The target was a bacterial TPM domain-containing protein.

Target sequence: MSTARNFFTEQEKQRLKSAIKEAENNTSGEIRVHIEQKCGEDVLDRAAFLFGQLKMHETKLRNGVLFYLAISDHKFAILGDLGINNKVPEGFWDEIKDDLLENFKAGAFTEGLEKGIIKAGNQLKSHFPLADDDENELDDDITFDDEKA

Starting minibinder sequence: QKKYGELTSDEQRELEEPYFIKARKAVKKVEKERGRKLTKKEIKEVFEEVRKNFPGGEELPKPDFMYAVVN

Co-folded model of the target and the binder:
């Protein structure tokens, strides 16, 4: 019985949560990871829909970043909201994409996501700094397609 | 009517979402016609063309707004 949630060990999930926490440190930007087993539609359409469902557009500075992965279909997308996209250098998202693809081809999904998350966080810290904001953000930094009603 | 910058994030999304959906469909149509994925530059050009013809499009942010990278 293979599910997106079972694909990652608890230790790997904790590594990803720690990477998100580190990436969100000292920034008002938010990073979310959504992982599904399959994506039966256009991956960009699915990721854009999830971006809205996860309310990622609700940051004041429009600086949310979504990493979407469909494990069995070998599809992924990275969506940055309007605020962060106006600030990142040319080719930044392509660089993250290339790093993710390289790691995913090697079966290193957790390492690939960690690296991409940290890179996105560095841009968020640079462009959207937030002094002394250490408050709890999200217990749902990572979501899966088995997050049922 | 409020200006775009005066809108809440929810209001901005309600205004943007139909445009983004139409623009993404236009990209897929062009990719199917050409038999290949479009480059980032080509995607931006398609988004801008859709924006020019979209009702209220001049009030929407330019194509450097939301970026997607897919495998």
């Amino acid at each position: 019985m293979s599910t997106a949630r079972n694909f990652f060990t608890e230790q790997e999930k904790q590594r990803l949560k720690s990477a998100i926490k580190e990436a969100e440190n000292n920034t008002s930007g938010e990073i979310r990871v959504h992982i599904e087993q399959k994506c039966g539609e256009d991956v960009l359409d699915r990721a854009a829909f999830l971006f809205g469902q996860l309310k990622m557009h609700e940051t004041k500075l429009r600086n949310g970043v979504l990493f979407y992965l469909a494990i069995s279909d070998h599809k992924f997308a990275i969506l940055g909201d309007l605020g962060i996209n106006n600030k990142v250098p040319e080719g930044f998202w392509d660089e993250i994409k290339d790093d993710l693809l390289e790691n995913f081809k090697a079966g290193a999904f957790t390492e690939g996501l960690e690296k991409g998350i940290i890179k996105a966080g560095n841009q968020l810290k640079s462009h959207f700094p937030l002094a002394d904001d250490d408050e709890n953000e999200l217990d749902d930094d990572i979501t899966f397609d088995d997050e049922k009603a | 009517q409020k200006k775009y910058g005066e809108l809440t994030s929810d209001e901005q999304r309600e205004l943007e979402e139909p445009y983004f959906i139409k623009a993404r469909k236009a990209v897929k149509k062009v990719e199917k016609e050409r038999g290949r994925k479009l480059t980032k530059k080509e995607i931006k050009e398609v988004f801008e063309e859709v924006r020019k013809n979209f009702p209220g499009g001049e009030e929407l942010p330019k194509p450097d707004f939301m970026y997607a990278v897919v495998n």

All structures and binding effects described here were computed, and none was measured experimentally.

## Variant 1: E16→R

E16→R reversed a charge in the binder's first helix. The starting design could not be placed reliably on the target, so E16 had no assignable partners. The modelled interaction weakened, and the start remained the incumbent, or best design so far. The variant's placement was also uncertain, leaving the result unexplained.

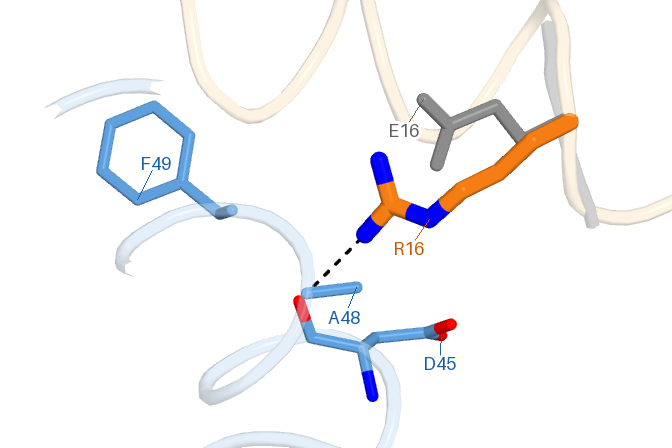
E16→R near target D45, A48 and F49, with the old binder superposed on the new pose (old side chain gray, new orange, target residues blue). These views use one predicted model apiece and draw its polar contacts as dashes; the discussion ignores those that don't recur across predictions.

## Variant 2: S9→D/V70→L

S9→D/V70→L added an acid to the first helix and enlarged a hydrophobic residue in the C-terminal strand, both at positions without defined contacts. The predicted interaction was weaker than the incumbent's. No dependable binding geometry emerged to suggest why.

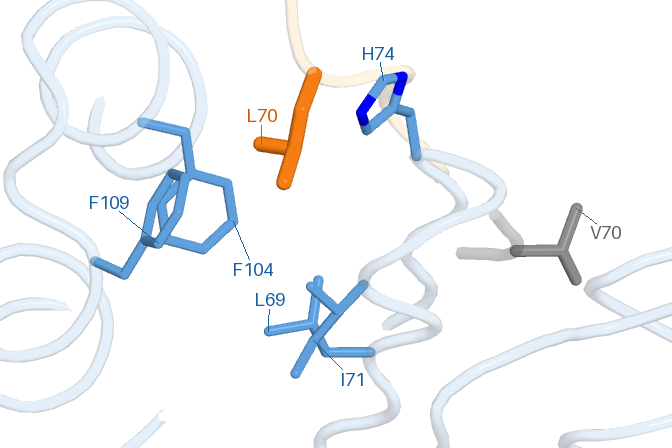
V70→L with target L69, I71, H74, F104 and F109, the old binder overlaid on the new pose.

## Variant 3: S9→Y/V69→Q

S9→Y/V69→Q made the same helix position aromatic and a strand valine polar. Neither original residue had known partners. Modelled binding weakened, and the binder still lacked a reliable position on the target.

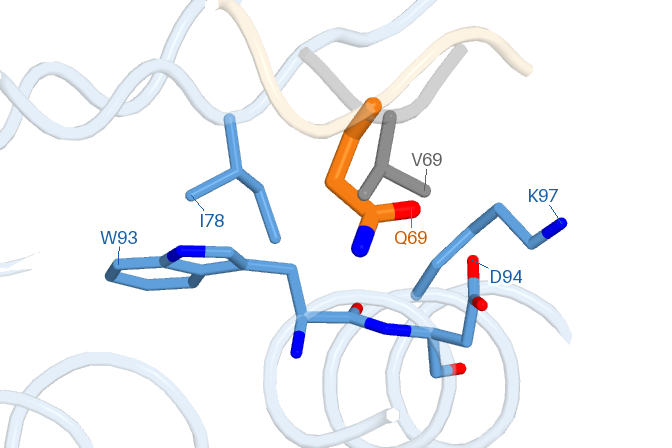
V69→Q beside target I78, W93, D94 and K97.

## Variant 4: S9→N/M66→Q

S9→N/M66→Q put amides in the first helix and the loop before the strand, where contacts were likewise undefined. The pair weakened the computed interaction and was dropped. Its placement was too uncertain to interpret.

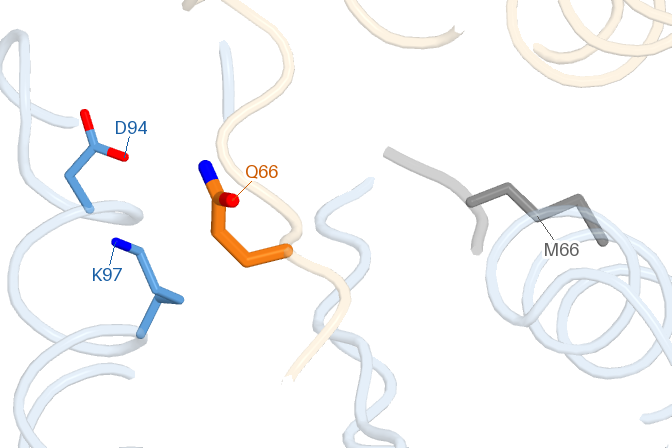
M66→Q near target D94 and K97, with the old binder aligned to the new pose.

## Variant 5: R13→W/D64→Y

R13→W/D64→Y exchanged charged residues in the first helix and the loop, neither with assignable contacts, for aromatics. The modelled interaction grew stronger, and this variant became the incumbent. The binder now had a defined position, with W13 against target F51, G52 and H57, and Y64 against target L82. Burial of the rings plausibly helped, although their contributions were not separated.

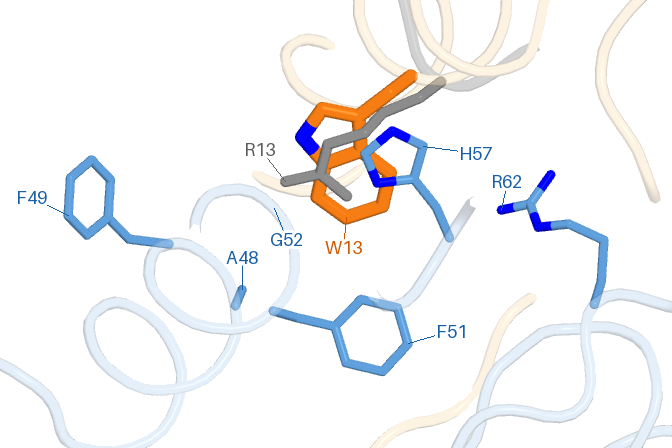
R13→W among target A48, F49, F51, G52, H57 and R62.

## Variant 6: R24→S/Y64→D

R24→S/Y64→D shortened a first-helix arginine that lay against target L44 and formed a salt bridge with D45, and restored aspartate where tyrosine had met target L82. Predicted binding became much stronger, and both replacements were carried forward.

S24 only grazed target L44, while D64 contacted target L82 and N86. Binder K25 gained contact with target L44, and binder K37 paired with target D94. Removing the bulky arginine may have let the helix settle better, but neither replacement was isolated.

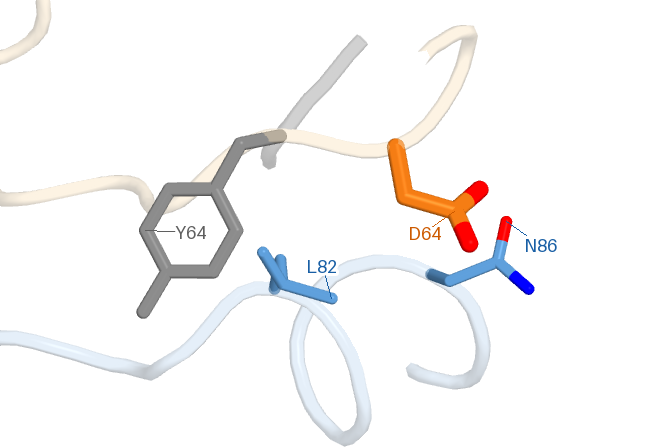
Y64→D beside target L82 and N86, with the old binder superposed on the new pose.

## Variant 7: K25→Y/M66→Y

K25→Y/M66→Y replaced a helix lysine that bridged to target D42 and D45 and touched L44, and a loop methionine resting on target F51, D81 and L82. The modelled interaction weakened sharply. Y25 contacted and hydrogen-bonded to target D42, while Y66 retained only target L82. Lost charge pairing, a poorer fit of the rigid ring in the loop, or both could have been responsible.

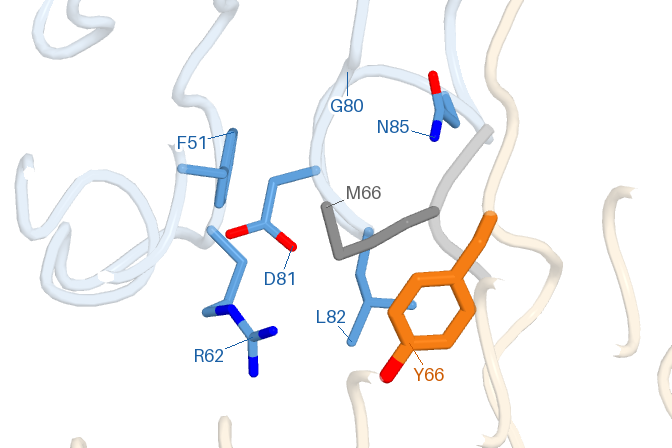
M66→Y with target F51, R62, G80, D81, L82 and N85.

## Variant 8: A68→V

A68→V enlarged a strand residue that sat against target L79. This alone made the predicted interaction much weaker. Valine reached target L44 as well as L79, but binder F20 lost target L79 and binder D64 lost target L82. The branched side chain probably crowded a tight space and displaced other parts of the interface.

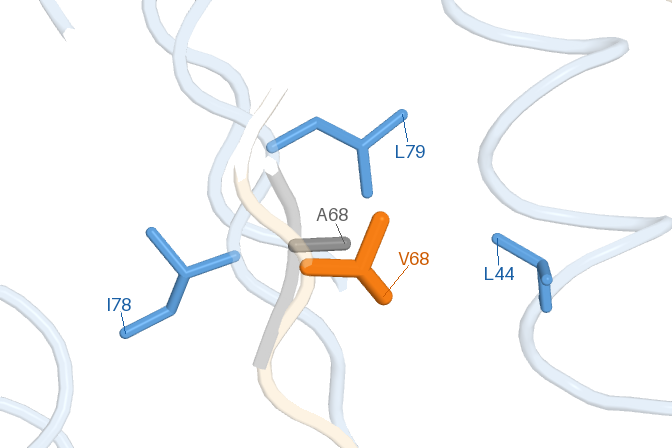
A68→V next to target L44, I78 and L79.

## Variant 9: E17→P/T39→I

E17→P/T39→I altered a first-helix residue touching target A48 and a loop residue in marginal contact with target E90. A much weaker modelled interaction resulted. Neither new residue held a steady contact, and the hydrogen bond from binder D10 to target H57 disappeared. Proline lacks a backbone amide hydrogen and may have distorted the helix, though T39→I could also have contributed.

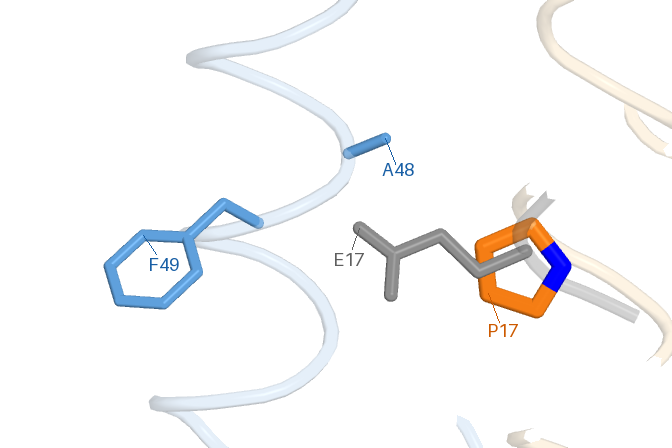
E17→P near target A48 and F49.

## Variant 10: P63→D

P63→D replaced a loop proline that made no persistent contact with the target. The computed interaction strengthened, making this the new incumbent. D63 only brushed target N86, while binder E17 lost target A48 and binder M66 lost target L82. These contacts did not explain the gain, although a more flexible loop might have eased the approach of the nearby strand.

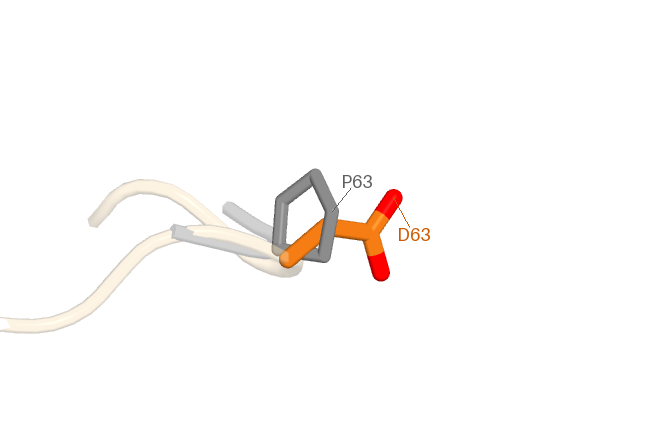
P63→D, with no target residue near enough to be drawn.

## Variant 11: N71→Q

N71→Q lengthened the last strand residue, which lay against target F76 and paired with its backbone. The modelled interaction was essentially unchanged, and the incumbent stayed. Q71 kept the backbone hydrogen bond and also reached target K97 and L101, additions that apparently counted for little.

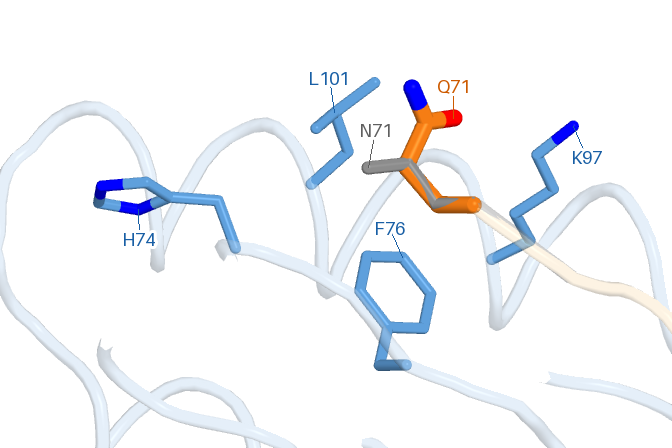
N71→Q with target H74, F76, K97 and L101.

## Variant 12: K40→Y/M66→S

K40→Y/M66→S changed a second-helix lysine, hydrogen-bonded to the backbone of target V88 and through its own backbone to E90, and the methionine touching target F51 and D81. Predicted binding was far weaker.

Y40 rested on target E90 and G91. S66 left its former partners for target N85, a hydrogen bond to W93 and backbone pairing with G80. This suggested a shifted loop whose new polar contacts did not make up for lost packing, but either replacement could have been at fault.

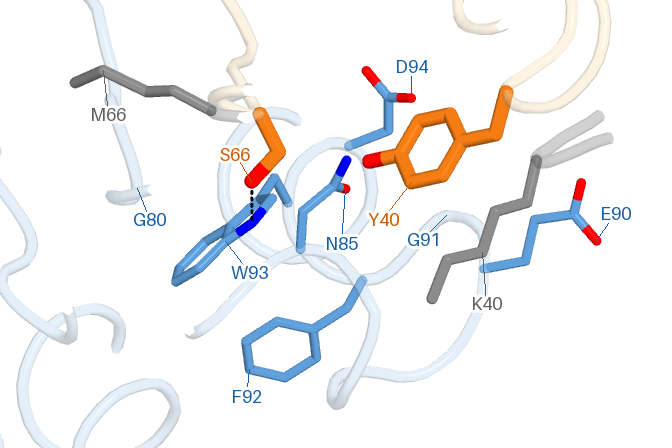
K40→Y/M66→S with target G80, N85, E90, G91, F92, W93 and D94.

## Variant 13: Y67→F

Y67→F removed the hydroxyl from a strand residue that contacted target N85 and W93 and paired with the backbone of G80. The modelled interaction held about steady, and the replacement was not retained. Phenylalanine preserved all these contacts, suggesting that the hydroxyl was dispensable.

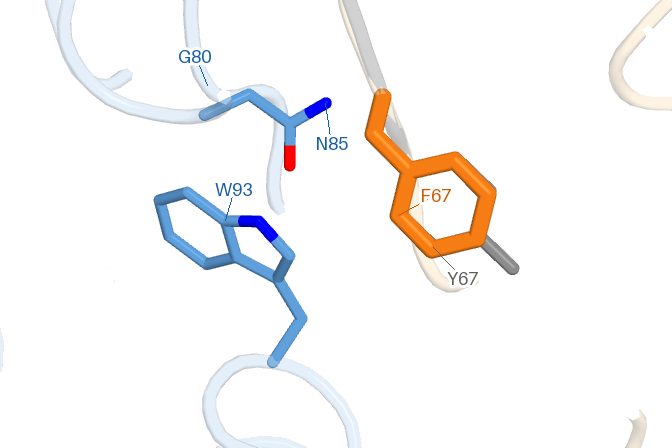
Y67→F beside target G80, N85 and W93.

## Variant 14: N71→H

N71→H placed an imidazole at the strand end paired with target F76. There was no appreciable change in predicted binding, so asparagine stayed. H71 maintained the pairing and added contact with target L101. As with glutamine, the backbone seemed to matter more than the side chain.

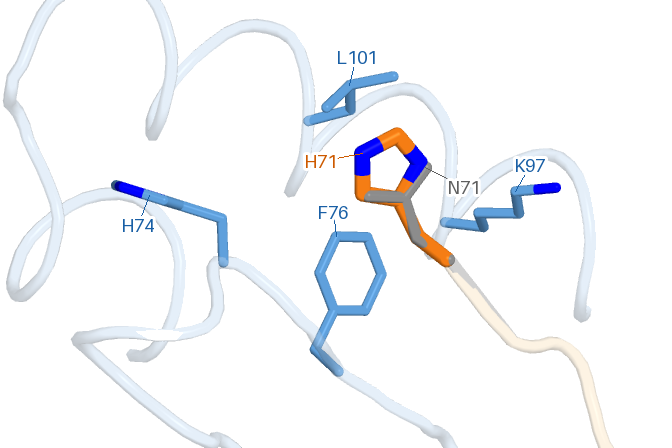
N71→H among target H74, F76, K97 and L101.

## Variant 15: W13→A/Y67→Q

W13→A/Y67→Q removed the indole covering target A48, F51, G52 and H57, together with the ring lying against target N85 and W93. The modelled interaction became far weaker, and the binder could no longer be positioned reliably. One or both aromatics probably served as anchors.

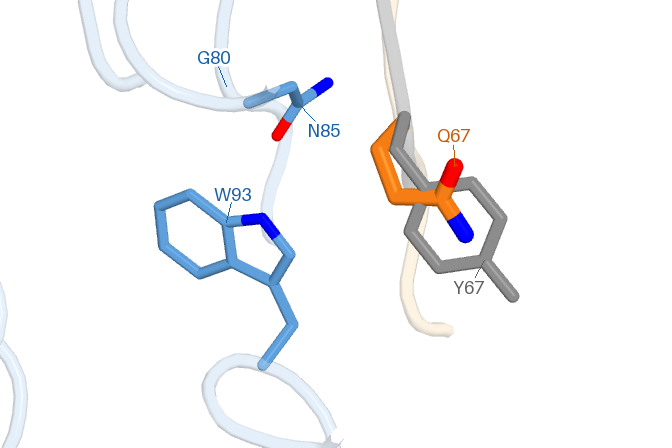
Y67→Q with target G80, N85 and W93.

## Variant 16: M66→F/N71→Q

M66→F/N71→Q changed the methionine on target F51 and D81 and the asparagine paired with target F76. Computed binding weakened greatly. F66 added target L79 and G80, and Q71 added target L101, but binder F20 lost target A48 and L79. Because N71→Q alone had been neutral, phenylalanine was the likely cause, perhaps by competing with F20 for space.

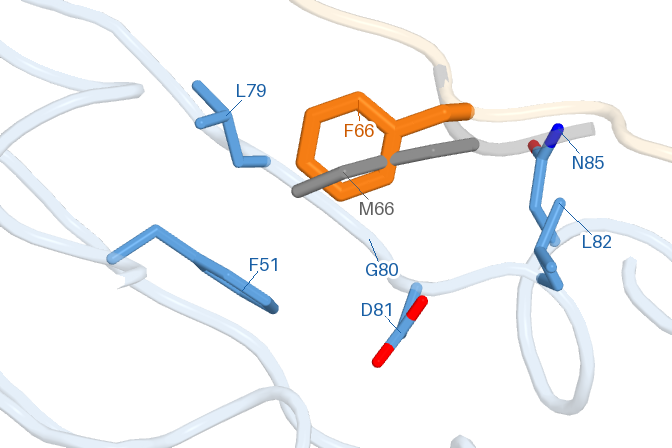
M66→F among target F51, L79, G80, D81, L82 and N85.

## Variant 17: K40→H/V69→T

K40→H/V69→T replaced the lysine bonded to target V88 and E90, and a strand valine that paired with the backbone of target I78 and nestled among I78, W93, D94 and K97. The outcome was a far weaker modelled interaction.

H40 touched target E90 and hydrogen-bonded to D94. T69 lost the backbone pairing and instead faced target V43, L44 and A77. The strand may have slipped because a hydroxyl suited valine's largely nonpolar site poorly.

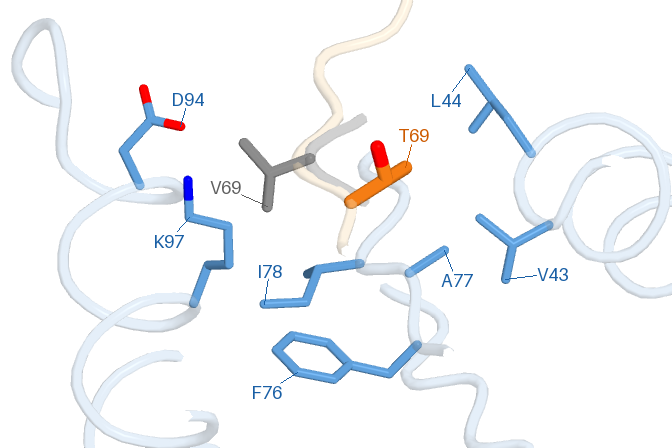
V69→T with target V43, L44, F76, A77, I78, D94 and K97.

## Variant 18: E16→T/A68→T

E16→T/A68→T altered the helix glutamate paired with target R62 and the strand alanine on target L79. The predicted interaction weakened markedly. T16 had no steady partner, binder Y4 also lost its hydrogen bond to target R62, and T68 contacted target L44 and L79, as valine had. Crowding by another branched residue and loss of the salt bridge were both plausible causes.

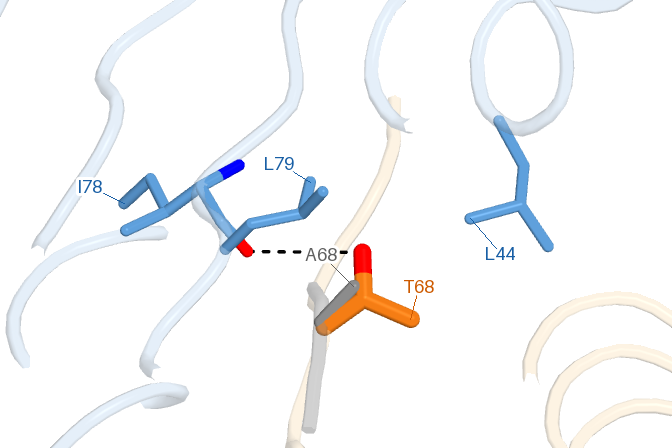
A68→T next to target L44, I78 and L79.

## Variant 19: K40→H

K40→H alone replaced the lysine that hydrogen-bonded to target V88 and E90. Modelled binding stayed about the same, and the incumbent was kept. H40 preserved the backbone bond to E90 but not the bond to V88. This tolerance pointed to V69→T as the main liability in variant 17.

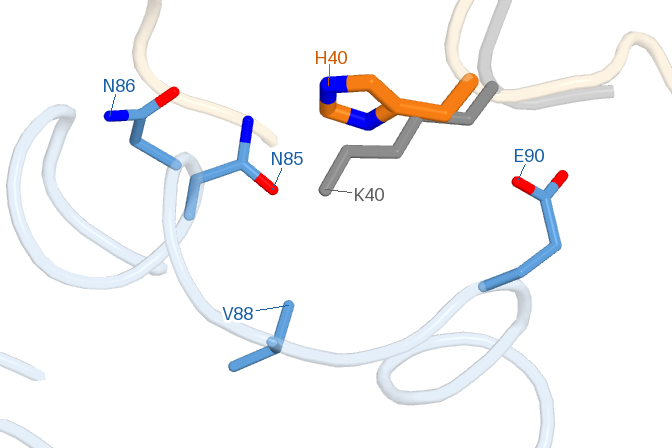
K40→H near target N85, N86, V88 and E90.

## Final design and target preferences

Variant 10 was the best overall, differing from the start by R13→W/R24→S/P63→D. Its modelled interaction was far stronger than the start's, and its interface was predicted with confidence.

Final sequence: QKKYGELTSDEQWELEEPYFIKASKAVKKVEKERGRKLTKKEIKEVFEEVRKNFPGGEELPKDDFMYAVVN

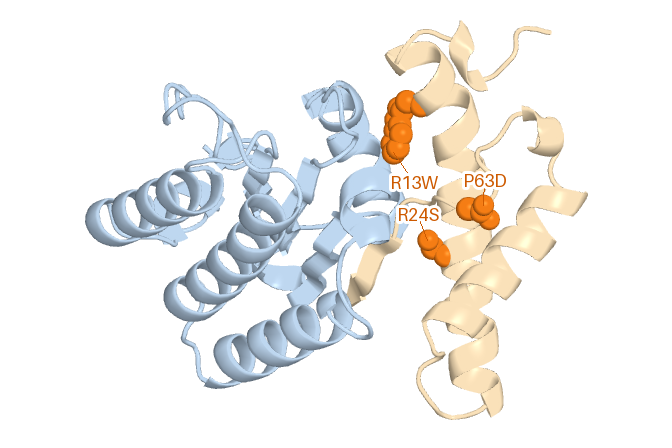
The whole final complex, with the target pale blue, the binder pale orange and side chains differing from the start as orange spheres.

The predictions favored a binder strand whose residues 67, 69 and 71 paired with the backbone of target G80, I78 and F76. The preferred side chains were tyrosine or phenylalanine at 67 against target W93, a small alanine at 68 against target L79, and a nonpolar valine at 69. Position 71 accepted glutamine or histidine. The best preceding loop had aspartates at 63 and 64 and a flexible methionine at 66.

In the binder's first helix, the favored arrangement set W13 on target F51, G52 and H57, and F20 on target L44, A48 and L79, with a small serine at 24. Complementary charges flanked this core, as binder E16, K25 and K37 met target R62, D45 and D94, respectively.

The models argued most directly against branching at binder position 68, a polar residue at 69 and an aromatic ring at 66. Paired replacements also cautioned against proline within the first helix and against removing the aromatics at 13 and 67 together.